# Designing a minibinder against a GINS family protein

The target is a DNA replication complex GINS family protein from Nitrososphaerota.

Target sequence: MSQPNPINISFLHTFILQESENEAIQKLDPNFYESLSKYIGDLKNEEYDGVEEKIKNSLLSMVTDIASLLLKLRLEKAISTGSDQSTLLDEEKYILDSQKEMEERKGIILSGILSGKTKLLESTTKNQKPQDD

Starting minibinder: SGLERAIRIQNDIYGRAQEIIKALIDALKRVEEKDPRRFLNNLARQMVALAKKIIKYRKQNGLDSSEMEKLLKELQKALKPSEPILAIQEANS

The two are predicted to dock like this:
């Protein structure tokens, strides 16, 4: 207990419920996502055959679903107006920078649709980036 | 709201944990090989810890936990071959 709690399924269960029950973004250790990635990696690296592999994959599926949901919940709270973002982790702040760009692009496209523009992607075809198409 | 969402998440975890624990109980009864047994024992210990947290949460929120309580007992029984001290105690009782 003087050390950070190790990541395991029981911790994830308790924390996802705590995160879900509260409107505020709950506190996590700064190394949480690195620890979670290690836990998932350790599960994936131990390959087995037959029933054992199926059982491992069932646990892995539950863990990855909880991880995805936890990140989603925390980011949804962060996007909400008036949310306290002081408990966000660096990985989440990185994502939020991209989310702001996405919202800007959504606004541009929606404005064009609603104003009846004949061409919605006029400026993007000049870009040499591969995913602009 | 937040509590309703938490209960939905808890119910999903509860169902998935039941399926994993049932599969573990069956597998532990059949496996004699050292490496699969060690893996299954480690996973089962994780699921014992999870089951205890599930039971606590459900009791605190007035939800039924009887199925998980039964499964926890069965899982702990299935783990005895991996704990020589525990197996000795059971043989003496």
């Amino acid at each position: 207990m003087s050390q950070p709690n190790p990541i395991n399924i029981s911790f994830l269960h308790t924390f996802i419920l705590q995160e879900s029950e509260n409107e505020a973004i709950q506190k996590l250790d700064p190394n949480f996502y690195e620890s979670l990635s290690k836990y998932i990696g350790d599960l994936k690296n131990e390959e087995y055959d037959g029933v054992e592999e199926k059982i491992k994959n069932s646990l892995l599926s539950m863990v990855t679903d909880i991880a995805s949901l936890l990140l989603k919940l925390r980011l949804e709270k962060a996007i909400s107006t008036g949310s306290d973002q002081s408990t966000l982790l660096d990985e989440e702040k990185y994502i939020l920078d991209s989310q702001k760009e996405m919202e800007e692009r959504k606004g541009i496209i929606l404005s064009g649709i609603l104003s009846g523009k004949t061409k919605l992607l006029e400026s993007t075809t000049k870009n040499q980036k591969p995913q602009d198409d | 709201s937040g509590l309703e969402r938490a209960i939905r998440i808890q119910n999903d975890i509860y169902g998935r944990a039941q399926e994993i624990i049932k599969a573990l109980i069956d597998a532990l009864k059949r496996v004699e090989e050292k490496d699969p047994r060690r893996f299954l024992n480690n996973l089962a210990r994780q699921m014992v810890a999870l089951a205890k947290k599930i039971i606590k949460y459900r009791k605190q929120n007035g939800l039924d936990s009887s199925e998980m309580e039964k499964l926890l007992k069965e899982l702990q029984k299935a783990l005895k071959p991996s704990e020589p001290i525990l197996a000795i105690q059971e043989a003496n009782s």

All structures and outcomes here are computed predictions, and none comes from a binding experiment.

## Step 1: Ala6 to Ile and Leu40 to Phe

The binder's Ala6, in helix 1, touches target Glu21 and hydrogen-bonds through its backbone to target Ser20. Its Leu40, in helix 2, rests against target Glu52. With Ile and Phe in their places, computed binding goes down, and the starting design remains the running best.

Ile6 contacts target Ser20 and Glu21 without the hydrogen bond, while Phe40 also reaches target Ile55. The added bulk may disturb the fit, but either substitution could be responsible.

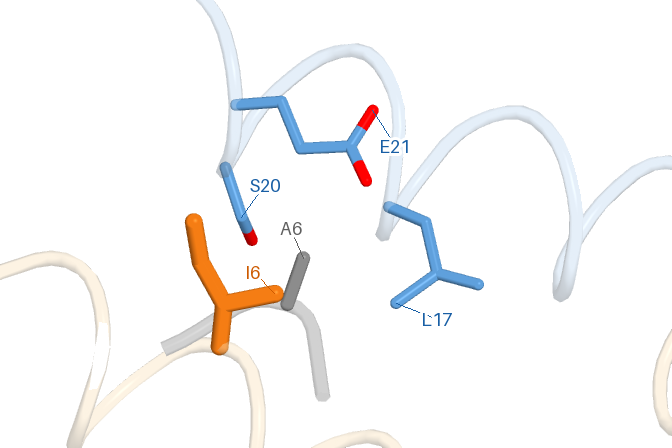
Ala6 to Ile, with the old side chain in gray, the new one in orange, and target Leu17, Ser20 and Glu21 in blue. In every panel, a dashed line is a polar contact in that particular model; a bond that most other predictions lack is treated as absent in the text.

## Step 2: Gln10 to Asn

Gln10, in binder helix 1, hydrogen-bonds to target His13. Shortening it to Asn leaves predicted binding about the same, and the substitution is not kept. Asn preserves that bond and touches target Leu17, so the shorter amide apparently does the same job.

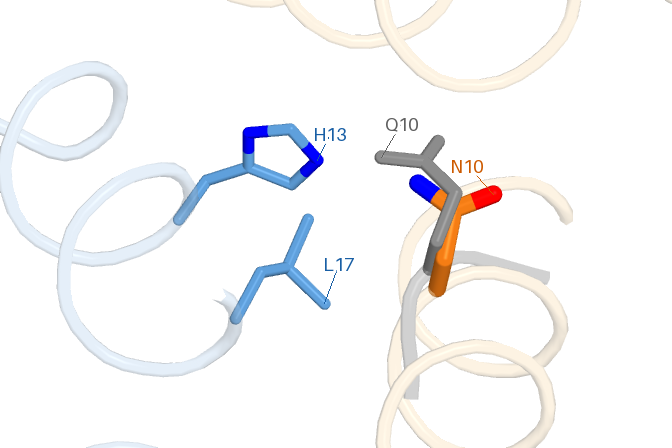
Gln10 to Asn beside target His13 and Leu17.

## Step 3: Ile9 to Gly

The binder's Ile9, also in helix 1, sits against a hydrophobic patch formed by target Ile16, Leu17 and Leu69. The Gly variant is a poorer predicted binder and is dropped. Gly makes no lasting contact with the target, so it probably leaves the patch uncovered, and it may also loosen the helix.

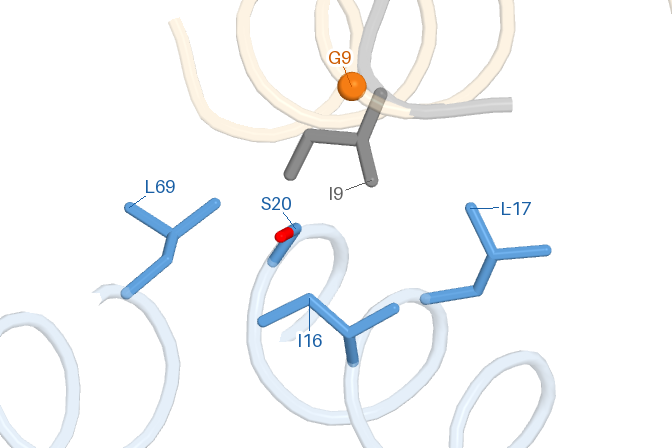
Ile9 to Gly, with target Ile16, Leu17, Ser20 and Leu69.

## Step 4: Leu24 to Ile and Phe39 to Met

Leu24 in binder helix 1 touches target Ile55, and Phe39 in helix 2 lies against target Tyr48, Glu52 and Lys56. The double variant ranks about level with the running best and is set aside. Ile24 still meets target Ile55, while Met39 retains only target Tyr48. In this pairing, at least, the aromatic ring seems dispensable.

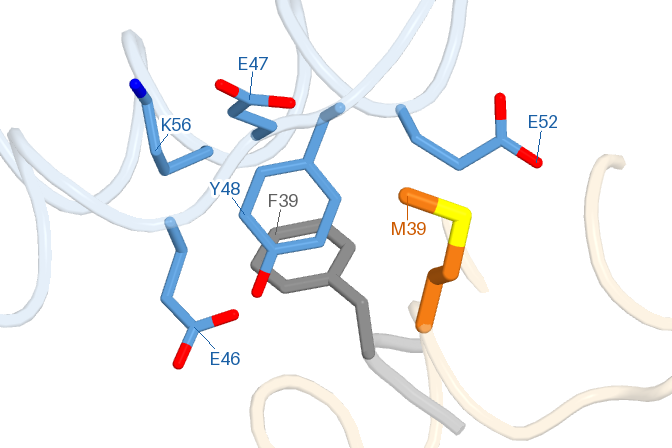
Phe39 to Met near target Tyr48, Glu52 and Lys56.

## Step 5: Gln10 to Phe and Phe39 to Glu

This step replaces both the binder amide bonded to target His13 and the ring lying against target Tyr48, Glu52 and Lys56. Predicted binding is greatly reduced, and neither substitution survives.

Phe10 touches target Leu17 but cannot make the hydrogen bond. Glu39 keeps only target Tyr48 and brings a negative charge near target Glu52. Both changes could plausibly hurt, and their effects cannot be separated here.

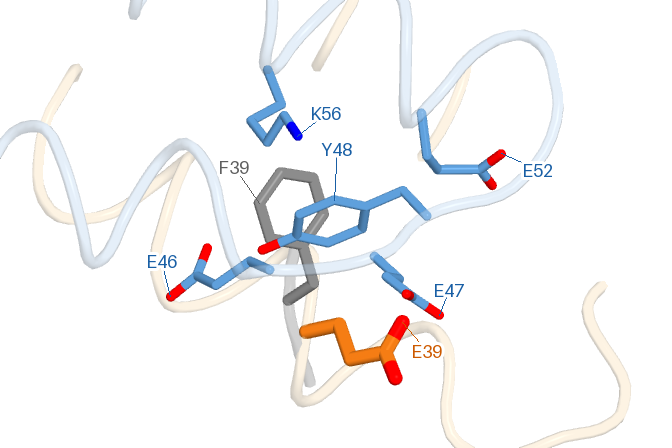
Phe39 to Glu near target Tyr48, Glu52 and Lys56.

## Step 6: Leu24 to Lys

The binder's Leu24 makes a nonpolar contact with target Ile55. With Lys there, the design ranks far worse and is discarded. The variant cannot be placed reliably on the target, so its contacts are unknown. Since Ile was tolerated in step 4, a reasonable guess is that this spot suits a hydrocarbon side chain and accommodates a charge poorly.

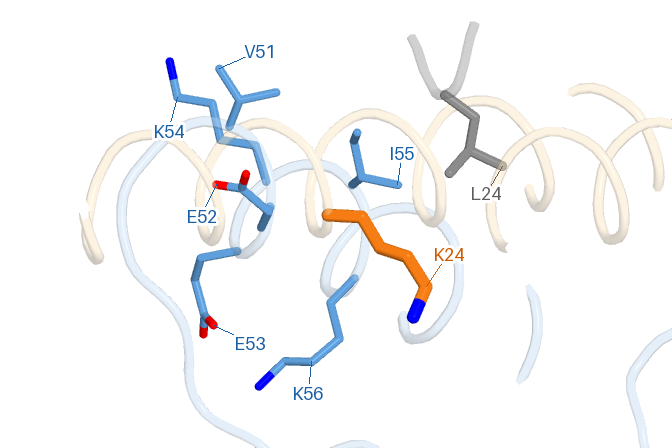
Leu24 to Lys, laid onto the earlier design's pose, with target Val51 through Lys56.

## Step 7: Ile54 to Tyr

Ile54, in binder helix 2, leans on target His13. Changing it to Tyr lowers computed binding, so Ile stays. Tyr keeps the contact and even hydrogen-bonds to the histidine, but binder Arg5 and Ala6 lose hydrogen bonds to target Ser20, and binder Ile9 leaves target Leu17. The large ring may be nudging helix 1 out of place.

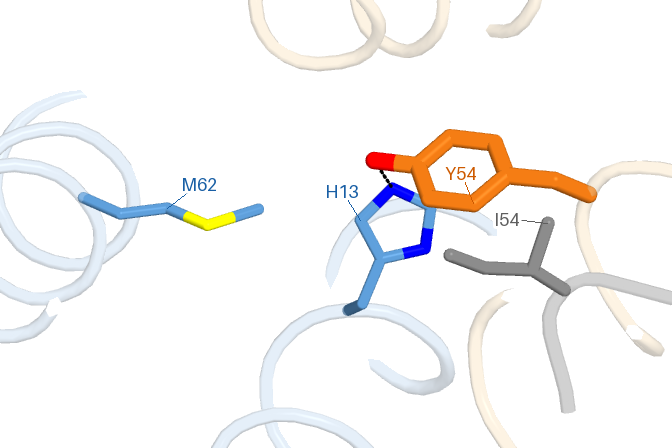
Ile54 to Tyr, with target His13 and Met62.

## Step 8: Phe39 to Leu and Ile54 to Arg

Both positions lie in binder helix 2, with Phe39 against target Tyr48, Glu52 and Lys56, and Ile54 against target His13. The pair gives a much poorer predicted binder and is rejected.

Leu39 holds only target Tyr48, Arg54 finds no stable partner, and binder Gln10 loses its bond to target His13. Met39 gave up the same contacts without penalty in step 4, so suspicion falls on the long, charged Arg, though it is not tested alone.

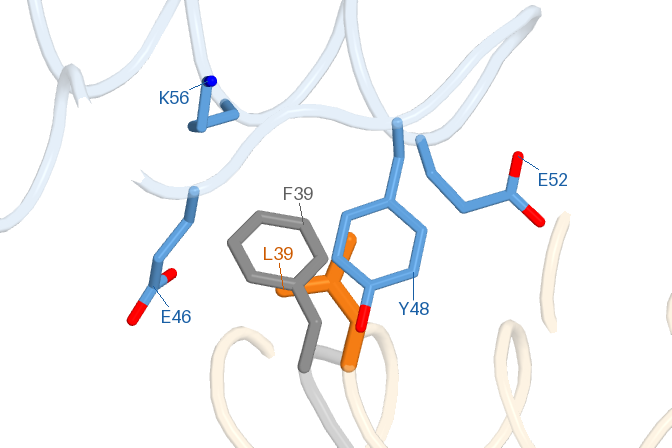
Phe39 to Leu beside target Tyr48, Glu52 and Lys56.

## Step 9: Arg5 to Met

Arg5, early in binder helix 1, hydrogen-bonds to target Ser20 and lies along both that residue and target Leu73. Computed binding hardly moves with Met, and Arg is retained. Met preserves the packing without the hydrogen bonds, which suggests that those bonds contribute little.

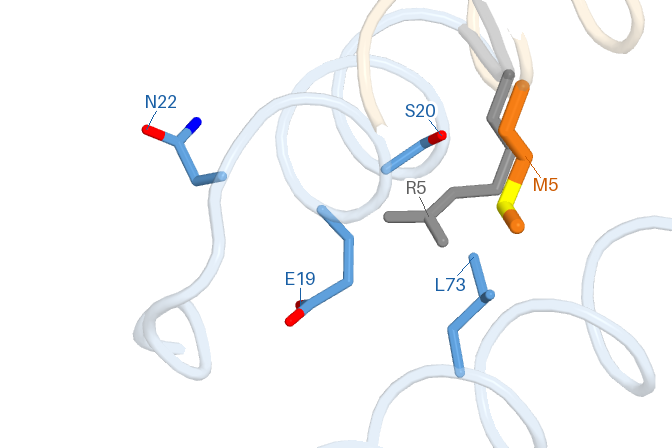
Arg5 to Met, with target Glu19, Ser20, Asn22 and Leu73.

## Step 10: Ile54 to Thr and Tyr57 to Phe

The binder's Ile54 touches target His13. A turn further along helix 2, Tyr57 contacts target Leu17 and hydrogen-bonds to target Glu21. Predicted binding is improved, and the design with both substitutions becomes the running best.

Thr54 and Phe57 keep their contacts with target His13 and Leu17, though the bond to Glu21 goes with the tyrosine hydroxyl. Binder Gln10 now also nestles against that histidine and leucine. Smaller side chains may let this region settle closer, but neither substitution can be credited alone.

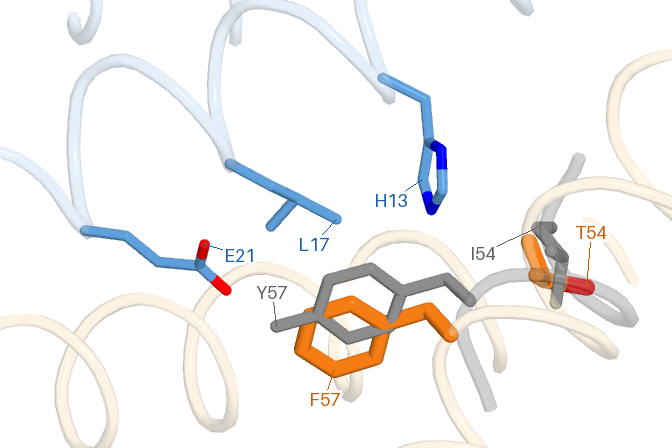
Ile54 to Thr and Tyr57 to Phe, with target His13, Leu17 and Glu21.

## Step 11: Gly2 to Leu and Ile9 to His

In binder helix 1, Gly2 only grazes target Ser20 and Glu21, while Ile9 covers target Ile16, Leu17 and Leu69. The variant ranks about the same and is not carried forward.

Leu2 reaches target Glu21, Asn22 and Glu23. His9 hydrogen-bonds to target Ser20 and touches target Leu69 and Leu73. These gains may offset the loss of part of the hydrophobic patch and of binder Gln10's bond to target His13.

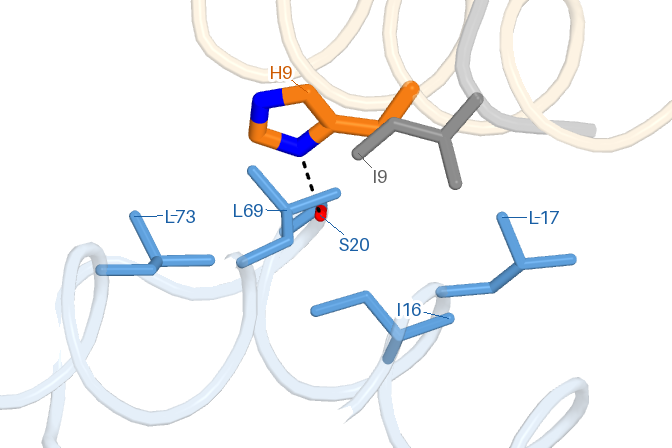
Ile9 to His among target Ile16, Leu17, Ser20, Leu69 and Leu73.

## Step 12: Leu40 to Val and Leu43 to Thr

These leucines of binder helix 2 contact target Glu52 and Leu59, respectively. Trimming both leaves predicted binding essentially unchanged, and the running best stands. Val40 still meets target Glu52, whereas Thr43 only brushes target Ile55 and Leu59. Binder Phe39 picks up contacts, including target Ile55, which may compensate.

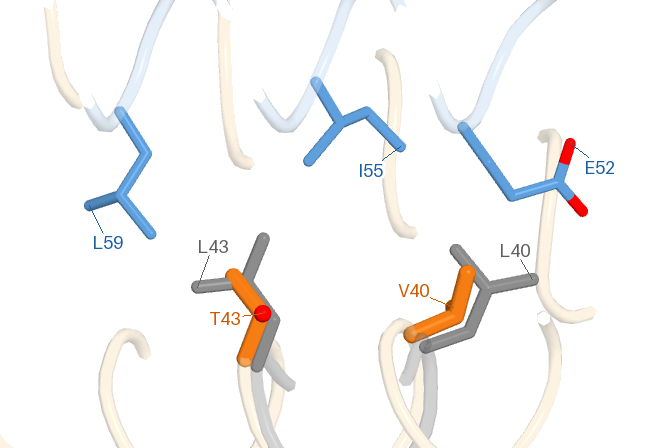
Leu40 to Val and Leu43 to Thr, with target Glu52, Ile55 and Leu59.

## Step 13: Pro81 to Ala

Pro81 sits in binder helix 3 and has no persistent contact with the target. The Ala variant is a better predicted binder and takes over as the running best.

Ala81 is also away from the interface, but binder Lys53 in helix 2 now hydrogen-bonds to target Thr14 and the backbone of target Ser10. Proline disrupts helical hydrogen bonding, so removing it may steady the fold and indirectly adjust helix 2.

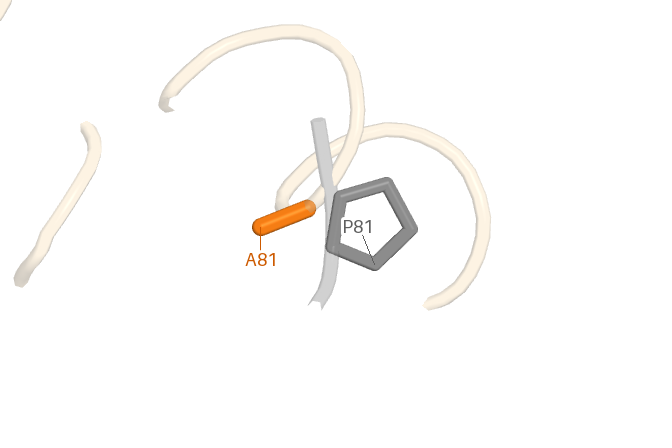
Pro81 to Ala, with no target residue near enough to be drawn.

## Step 14: Gln10 to Ile

In the running best, binder Gln10 hydrogen-bonds to target His13 and rests against both it and target Leu17. With Ile, the design ranks worse and is dropped. Ile touches the same residues but cannot form the bond, which is the likeliest cost. Further away, binder Gln46 also loses its hydrogen bond to target Tyr39.

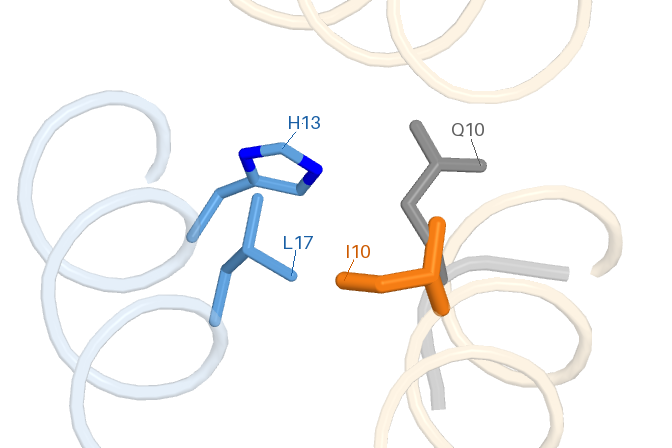
Gln10 to Ile beside target His13 and Leu17.

## Step 15: Leu50 to Phe

Leu50, in binder helix 2, fits against the target's Ile9, Ser10 and His13. Computed binding goes down with Phe, so Leu remains. The ring has the same partners, but binder Ile9 loses target Leu17 and binder Ile20 loses target Leu59. The extra volume probably shifts helix 1 on the target.

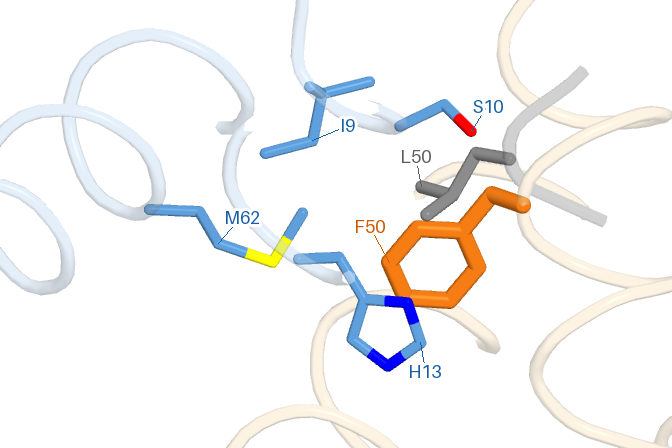
Leu50 to Phe, with target Ile9, Ser10, His13 and Met62.

## Step 16: Ile20 to Lys

Ile20, in binder helix 1, lies on target Ser58 and Leu59. Lys reduces predicted binding sharply and is not adopted. It keeps both contacts, reaches target Met62 and hydrogen-bonds to target Ser58. Those additions presumably fail to repay the cost of putting a charge in largely nonpolar surroundings.

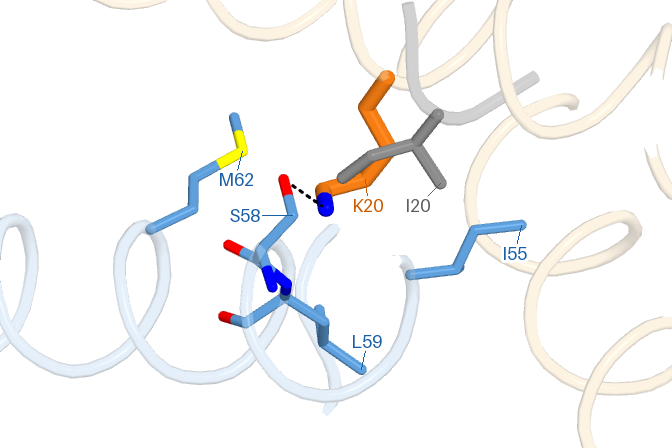
Ile20 to Lys among target Ile55, Ser58, Leu59 and Met62.

## Step 17: Gln10 to Thr

Here Thr replaces the binder glutamine that bonds to target His13 and touches target Leu17. The result ranks far worse, leaving the running best as it is. Thr merely skims the leucine and does not engage the histidine. Though polar, it is probably too short to stand in for the amide.

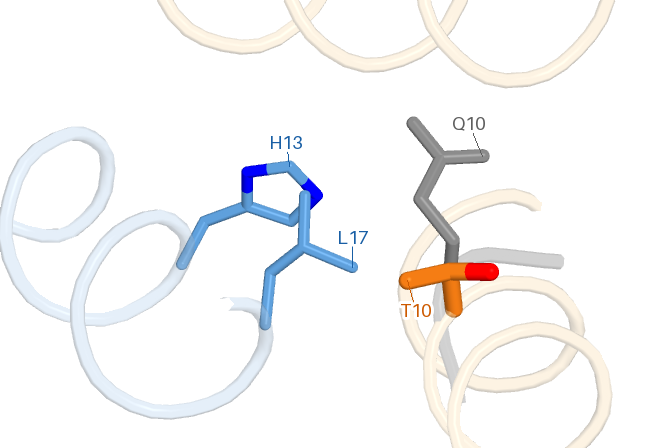
Gln10 to Thr near target His13 and Leu17.

## Step 18: Ile9 to Leu

The binder's Ile9, seated on target Ile16, Leu17 and Leu69, is exchanged for its isomer. Computed binding falls steeply, and Ile is kept.

Leu touches the same residues, although elsewhere some contacts lapse, including binder Gln46's bond to target Tyr39. Side-chain shape may matter, but the contacts do not explain so large a drop, especially as His was tolerated alongside Leu2.

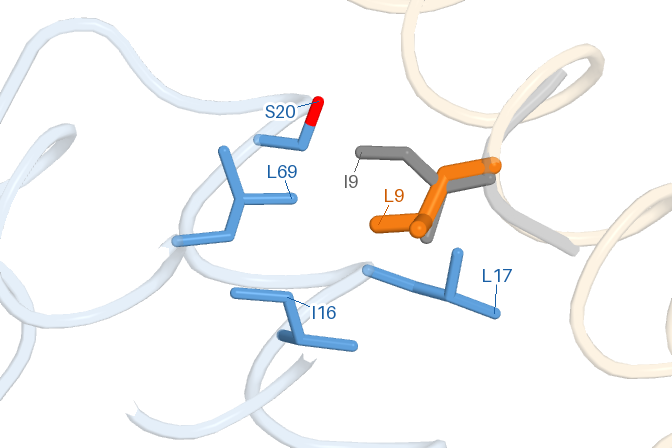
Ile9 to Leu, with target Ile16, Leu17, Ser20 and Leu69.

## Step 19: Gln10 to Asn

The substitution from step 2 returns, now that binder Gln10 lies against target His13 and Leu17 as well as bonding to the histidine. Predicted binding is about unchanged, and Gln stays. Asn keeps the hydrogen bond and the leucine contact, again pointing to the amide as the useful feature. Binder Lys53 loses its bonds to target Ser10 and Thr14 at no evident cost, so they may not explain the gain in step 13.

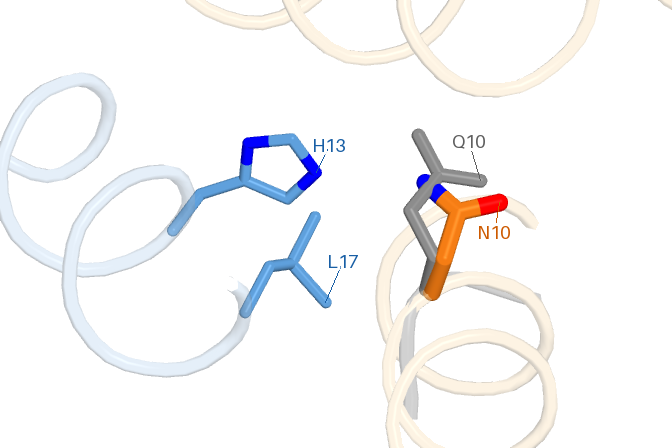
Gln10 to Asn, with target His13 and Leu17.

## The final design

The best design overall comes from step 13 and carries Ile54 to Thr, Tyr57 to Phe and Pro81 to Ala. It is a far better predicted binder than the start, and its interface is modelled with confidence.

Final sequence: SGLERAIRIQNDIYGRAQEIIKALIDALKRVEEKDPRRFLNNLARQMVALAKKTIKFRKQNGLDSSEMEKLLKELQKALKASEPILAIQEANS

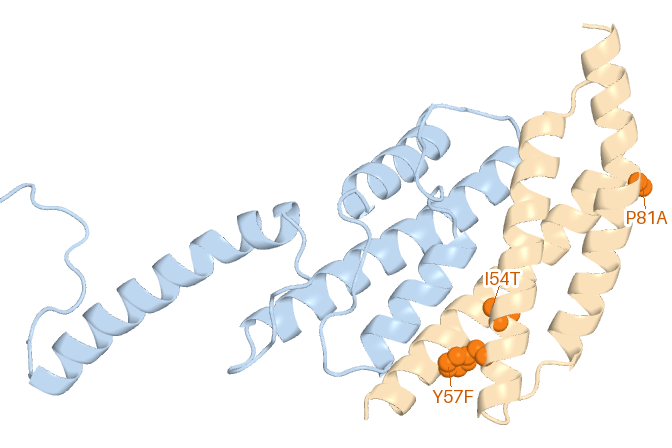
The whole final complex, with the target in pale blue, the binder in pale orange and the side chains that differ from the start as orange spheres.

## What this target wants from a binder

The predictions favor a hydrophobic stripe along binder helix 1: Ile9 on target Ile16, Leu17 and Leu69, Ile20 on target Ser58 and Leu59, and Leu24, or possibly Ile, on target Ile55. Position 10 does best with an amide, Gln or Asn, that can hydrogen-bond to target His13. Binder Ile13 against target His13 and Ile66, Arg16's salt bridge to target Asp65 and Gln46's bond to target Tyr39 also belong to the modelled interface, though these positions are never varied.

On binder helix 2, the predictions favor modest bulk near target His13 and Leu17, with Leu50 and the pair Thr54 and Phe57. In helix 3 they prefer Ala to Pro at position 81. Binder position 5 accepts Met, and positions 39, 40 and 43 tolerate some smaller, uncharged residues in the combinations tried.

The predictions argue against Lys at binder position 20 or 24, large aromatic rings at 50 or 54, Gly or Leu at 9, and Ile or Thr at 10. An extra hydrogen bond appears to be a poor trade when it comes with crowding or with a charge on the hydrophobic face.